An arginine on a loop stands out at this site on an OB-fold domain-containing protein from Actinomycetota, a site that also takes in several strands and a short helix bearing two glutamates.

Target sequence: MWFTVEDDLTYLVGSRCADCGAYFFPPVAGGCRNPRCDGQDLQETRLSRRGTVWSYTNACYPPPAPFVAAEPYVPVTLAAVALAEEGLVVLGQVKDLTVDDLEVGMELELTSGPLADGPLVWMWGAAS

Starting nanobody: EVQLVESGGGLVQAGGSLRLSCVASGITIKNINLAWYRQPPGNERDWVATIIGSITSYADSVKGRFTVSRDNAKNTLYLQMNSLEPEDTATYYCWDFNHYIWGQGTLVTVSS

Backbone model:
Amino acid sequence: MWFTVEDDLTYLVGSRCADCGAYFFPPVAGGCRNPRCDGQDLQETRLSRRGTVWSYTNACYPPPAPFVAAEPYVPVTLAAVALAEEGLVVLGQVKDLTVDDLEVGMELELTSGPLADGPLVWMWGAAS
Amino acid sequence: EVQLVESGGGLVQAGGSLRLSCVASGITIKNINLAWYRQPPGNERDWVATIIGSITSYADSVKGRFTVSRDNAKNTLYLQMNSLEPEDTATYYCWDFNHYIWGQGTLVTVSS
Repeated sequence: MWFTVEDDLTYLVGSRCADCGAYFFPPVAGGCRNPRCDGQDLQETRLSRRGTVWSYTNACYPPPAPFVAAEPYVPVTLAAVALAEEGLVVLGQVKDLTVDDLEVGMELELTSGPLADGPLVWMWGAAS
Repeated sequence: EVQLVESGGGLVQAGGSLRLSCVASGITIKNINLAWYRQPPGNERDWVATIIGSITSYADSVKGRFTVSRDNAKNTLYLQMNSLEPEDTATYYCWDFNHYIWGQGTLVTVSS
């Protein structure tokens, strides 16, 4: 729904207004959210795969529902990542890196993987 | 009314430098996500550089030669362009991601 995997590459899927060019994530339905725009044509679009860490933290407590936490809970590292071409900041969990590995201005890249035997999820990972 | 006005364009020889300015009015740029784009003659508008907070990002074609910055006191976004090449010839636009506003553009012509 909010991401796709093609040729082993993960992409976030957002919306772009055909009239004003603004990007939105998650994808939006209906009219453009730009208050200066009357556009009704929001096109599904793939977002940049790489971005720059704007901020980061540990989620030392399980996030509230509908998040399903591991038992016992293992803290999740989160990063807010800036997508330069879209001007968006996207919050997501970080694969295989901790707060000690992260710094503001660091580049991260989208990745995905299955949760055990479950569905694919997207994450921020180390840039290759 | 909210406006972005670019200036500083002109004719420059290859290897030269220019500094573009984008002055905002009707808004304060302090916490605004801002970018420079350029449109070469007969081509589509291309992303050049973005500034979000203190984080700057650049298209590969300009990395190392161009620097985006802002002066909050002057409410102005800058693009310092060094080591200019004929391929840098374009109309340069500033873009406000938060208010969805384009400037009117400033023409840069780089001669060989």

Structures and outcomes here are computed, not measured: each verdict reflects how a structure prediction model scores the variant's interface. Numbering is sequential along each chain, not by an antibody scheme. Each step makes replacements in the best nanobody so far, the parent sequence.

Q: In CDR3, F97 rests against the target's E86 and G87, and I101 against its R36. What do F97→Y and I101→Y do?

A: The modelled interface improves, and both replacements are kept. Y97 hydrogen-bonds to the backbone of target A84 and E85, while Y101 and the backbones of binder H99 and Y100 bond to R36. The added bonds probably help, though neither tyrosine is tested alone.

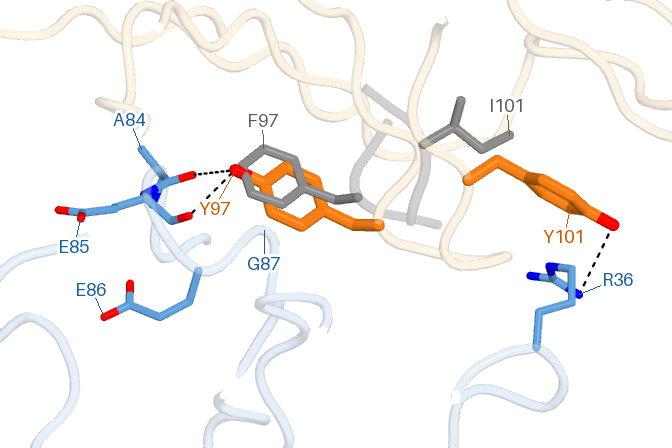
F97→Y and I101→Y, with old side chains gray, new ones orange, and target R36 and A84 to G87 blue. The close-ups each come from a single predicted structure, whose polar contacts are dashed; the description keeps to bonds found in a majority of the models.

Q: I55 touches target T52 and W54, and Y101 bonds to R36. How do I55→L and Y101→V fare?

A: They score below the parent sequence. Leucine keeps the same partners, but positions 100 and 101 stop bonding to R36, the likelier cost.

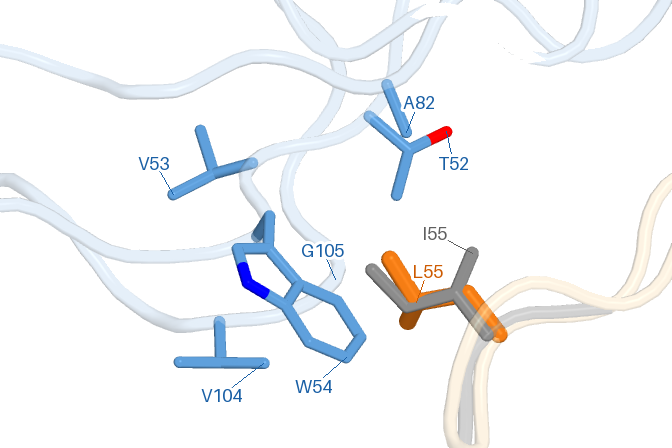
I55→L beside target T52 and W54.

Q: N33 bonds to the backbone of target G87, and Y101 to R36. What about N33→S with Y101→I?

A: The pair is predicted to diminish binding. Serine has no steady contact, and although isoleucine touches R36, the bonds from positions 100 and 101 vanish. Either replacement could be responsible.

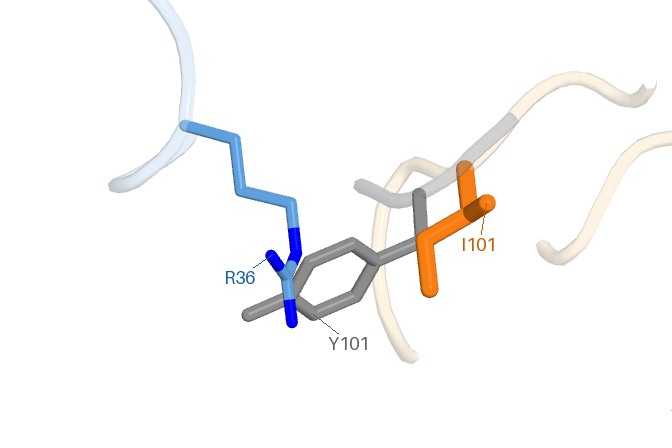
Y101→I next to target R36.

Q: I55 meets target T52 and W54, and Y97 bonds to the helix backbone. What follows from I55→M and Y97→R?

A: The modelled interface deteriorates sharply, and no reliable binding arrangement emerges. Arginine may fit poorly despite the nearby glutamates, but methionine could share the blame.

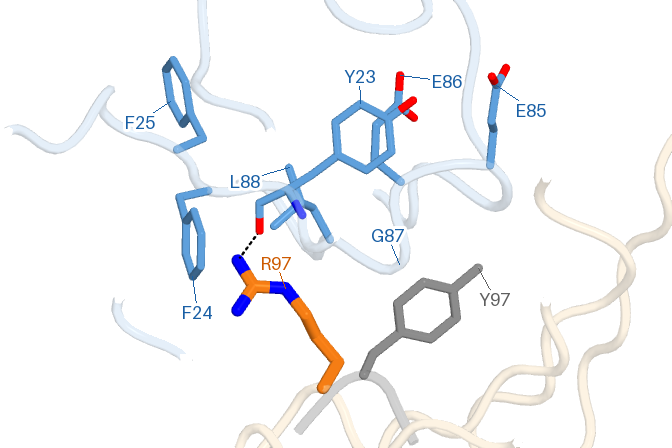
Y97→R near target F24 and E85 to L88.

Q: Y100 lies against target A22, F24, N34 and P35, and its backbone bonds to R36. What does Y100→G do?

A: By the model, this variant is far less likely to bind and cannot be placed confidently. Glycine removes the ring and loosens the backbone, so packing and loop shape may both suffer.

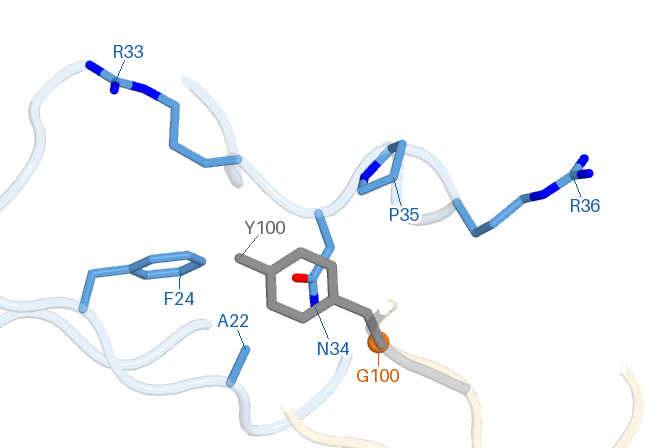
Y100→G among target A22, F24 and R33 to R36.

Q: T50 touches target A84 and bonds to its backbone, while S57 grazes target T52 and A84. How do T50→V and S57→A compare?

A: They are far inferior by the score, with no dependable placement. Each removes a hydroxyl, and threonine's is plausibly the greater loss because it makes a bond.

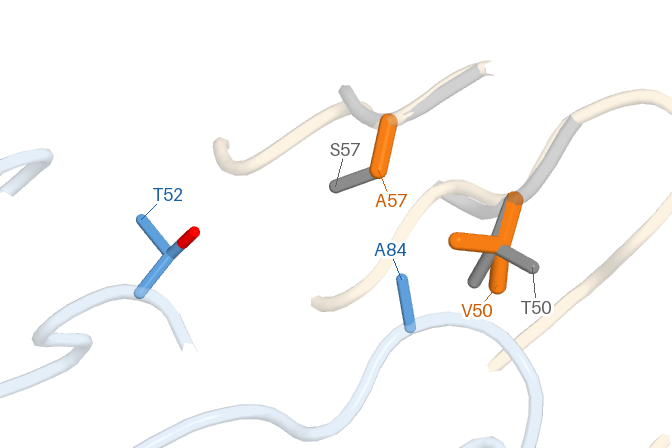
T50→V and S57→A overlaid on the parent's pose, by target T52 and A84.

Q: Y97 bonds to the target's helix and Y101 to its R36. What happens with Y97→M and Y101→L?

A: Predicted binding diminishes greatly, leaving the contacts uncertain. Both side chains are hydrophobic and lack tyrosine's hydroxyl, which may explain the drop.

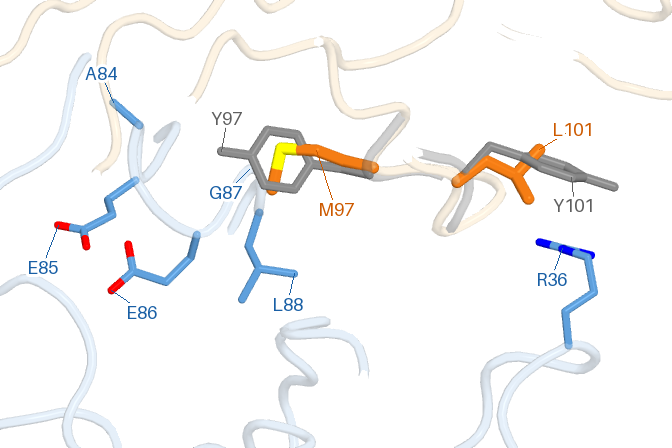
Y97→M and Y101→L superimposed on the parent's pose, with target R36 and A84 to L88.

Q: S57 only brushes target T52 and A84. Does S57→N change anything?

A: It is predicted to boost binding and joins the parent sequence. Asparagine settles against A84, suggesting that its extra length closes a small gap.

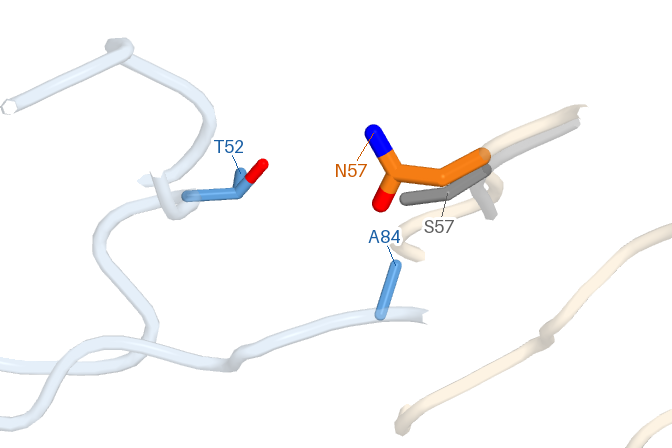
S57→N alongside target T52 and A84.

Q: I52 contacts target A82 and G87, and H99 bonds to R36 through its backbone. What comes of I52→L and H99→W?

A: The variant scores far below the parent sequence. W99 keeps the backbone bond, while L52 leaves A82 and G87 for target W54. That shift may be costly, as may tryptophan's bulk.

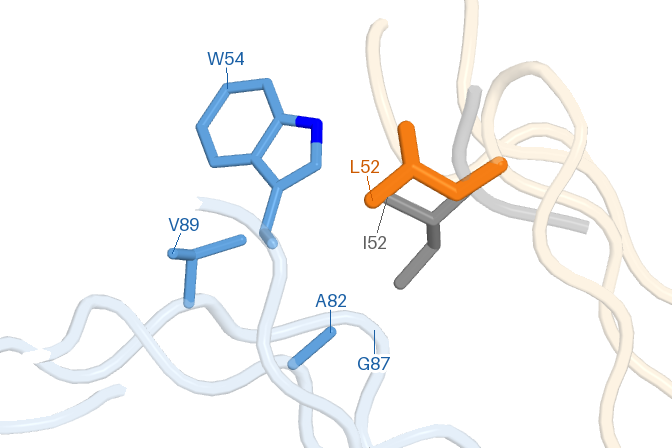
I52→L amid target W54, A82, G87 and V89.

Q: Y100 covers target A22, F24, N34 and P35, and Y101 bonds to R36. What is the effect of Y100→M and Y101→E?

A: The modelled interface deteriorates greatly. E101 forms a salt bridge with R36, but M100 loses P35 and moves its backbone bond from R36 to N34. Binder N33 also loses its bond to G87. The charge pair apparently cannot make up for these changes.

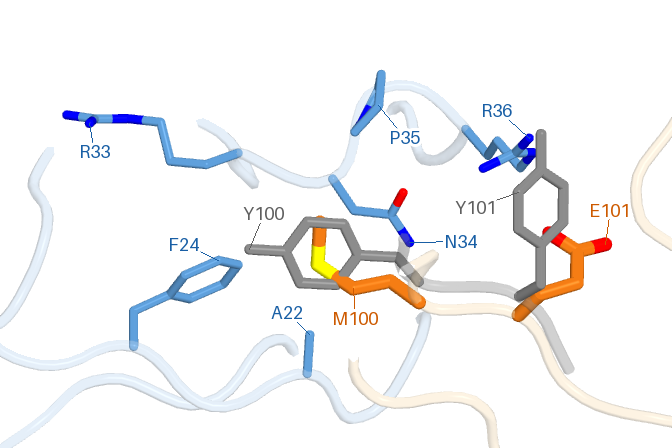
Y100→M and Y101→E facing target A22, F24 and R33 to R36.

Q: With the same tyrosines lying along the target's R36 loop, how do Y100→S and Y101→W fare?

A: The variant is much less likely to bind, by the model, which finds no convincing fit. A larger ring at 101 seemingly cannot stand in for the one removed at 100.

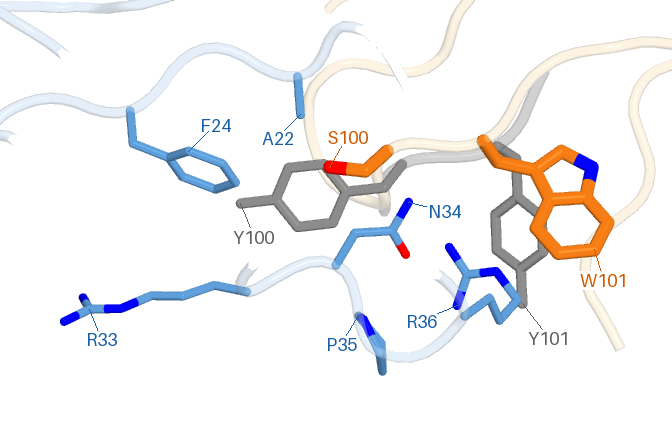
Y100→S and Y101→W laid onto the parent's pose, near target A22, F24 and R33 to R36.

Q: T50 bonds to target A84, and Y100 sits against the patch around target F24. What about T50→L with Y100→S?

A: This pair is far inferior by the score, and its position is unresolved. Losing a hydroxyl at 50 and a ring at 100 probably weakens two separate footholds.

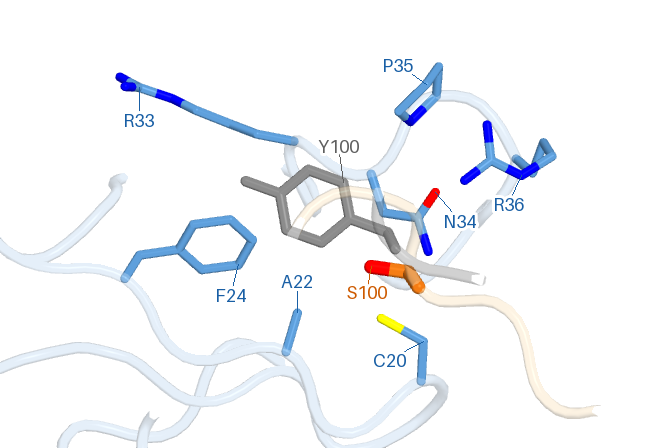
Y100→S in the parent's pose, with target A22, F24, N34 and P35.

Q: N33 bonds to the backbone of target G87. What does N33→Y do?

A: Predicted binding falls steeply, and no trustworthy complex forms. The ring is probably too bulky for a spot where a small amide reaches the backbone.

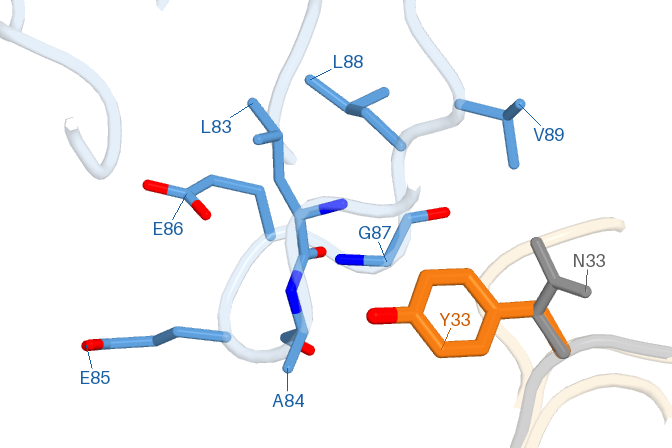
N33→Y overlaid on the parent's pose, beside target L83 to V89.

Q: I55 lies on the target's T52 strand, and Y97 bonds to its A84 and E85. How do I55→S and Y97→H compare?

A: They score far below the parent sequence, without a reliable arrangement. Serine offers less hydrophobic surface, and histidine may be too short to reach tyrosine's partners.

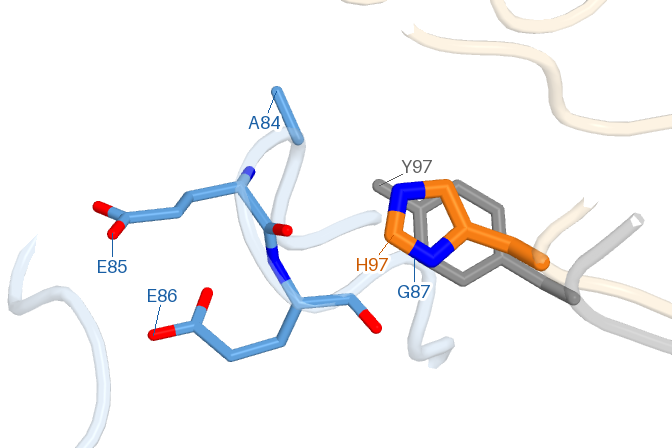
Y97→H by target A84 to G87.

Q: Y97 bonds to the target's helix and Y101 to its R36. What if Y97→F and Y101→I restore the starting residues?

A: The modelled interface deteriorates markedly. Both residues still touch their partners but no longer hydrogen-bond to them. Binder Y100 loses its bond to R36, and binder W102 its bond to the backbone of target C20. N57 gains a bond to target T52, apparently too little to compensate.

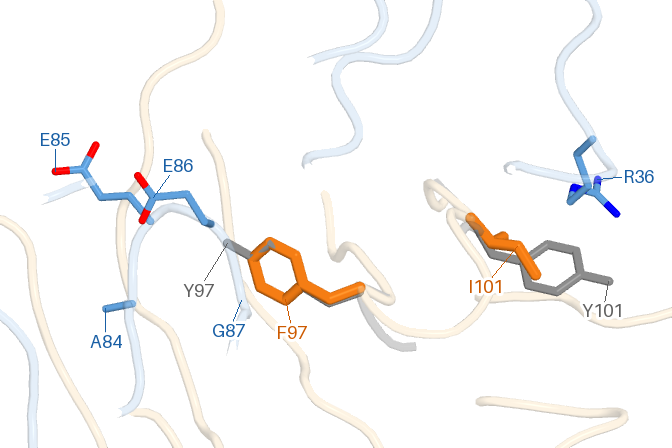
Y97→F and Y101→I with target R36 and A84 to G87.

Q: T50 bonds to target A84, and Y101 to R36. What results from T50→I and Y101→A?

A: By the model, binding is far less likely, and the placement is uncertain. Neither new side chain can hydrogen-bond, a plausible cause at either position.

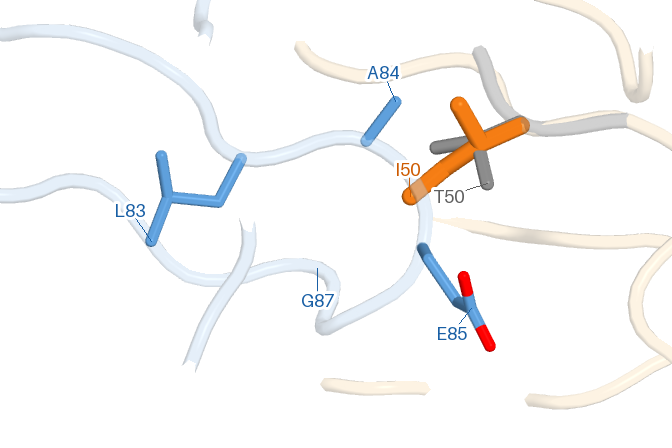
T50→I superimposed on the parent's pose, near target L83, A84, E85 and G87.

Q: N57 rests on target A84, and Y97 bonds to the backbone of that helix. What do N57→L and Y97→M bring?

A: They are predicted to diminish binding greatly, and give no credible pose. Losing Y97 fits the earlier pattern, though leucine's share is unknown.

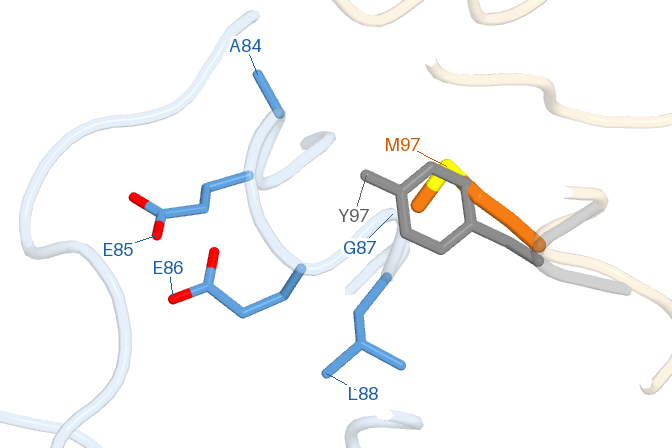
Y97→M laid onto the parent's pose, against target A84 to L88.

Q: I32 has no steady target contact, and H99 bonds to R36 through its backbone. How do I32→D and H99→N fare?

A: The variant is superior by the score, and both replacements are kept. D32 makes no steady contact either, and N99 retains the backbone bond, so these contacts do not explain the gain.

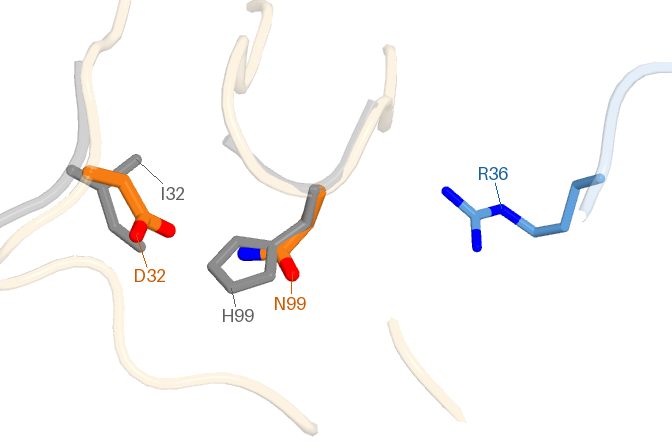
I32→D and H99→N, with target R36.

The best design carries I32→D, S57→N, F97→Y, H99→N and I101→Y. It scores far above the start, with a confidently predicted interface.

Final nanobody: EVQLVESGGGLVQAGGSLRLSCVASGITIKNDNLAWYRQPPGNERDWVATIIGSITNYADSVKGRFTVSRDNAKNTLYLQMNSLEPEDTATYYCWDYNNYYWGQGTLVTVSS

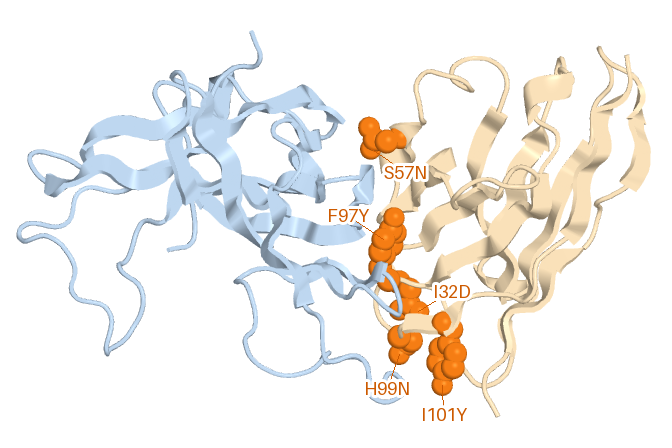
The final complex, target pale blue and binder pale orange, with side chains that differ from the start as orange spheres.

The predictions favor a binder with three CDR3 tyrosines: Y97 bonding to the backbone of target A84 and E85, Y100 covering target A22, F24, N34 and P35, and Y101 bonding to target R36. Only Y100 is tested alone, so the case for the other two rests on paired replacements.

Around the target's helix, they favor compact polar side chains: binder N33 and T50 for backbone hydrogen bonds, and N57 to reach target T52 and A84. Framework Y37 and W47 also contact the helix but are untested. Binder I52 and I55 supply hydrophobic contact, and D32 with N99 is favored as a pair, for unclear reasons.

The changes to avoid, by the model, are a bulky ring at 33, loss of the ring at 100, and combinations that strip the hydroxyl from 50, 97 or 101. Complementary charge is no sure substitute, since the variants carrying arginine at 97 or glutamate at 101 both score far below their parent sequence.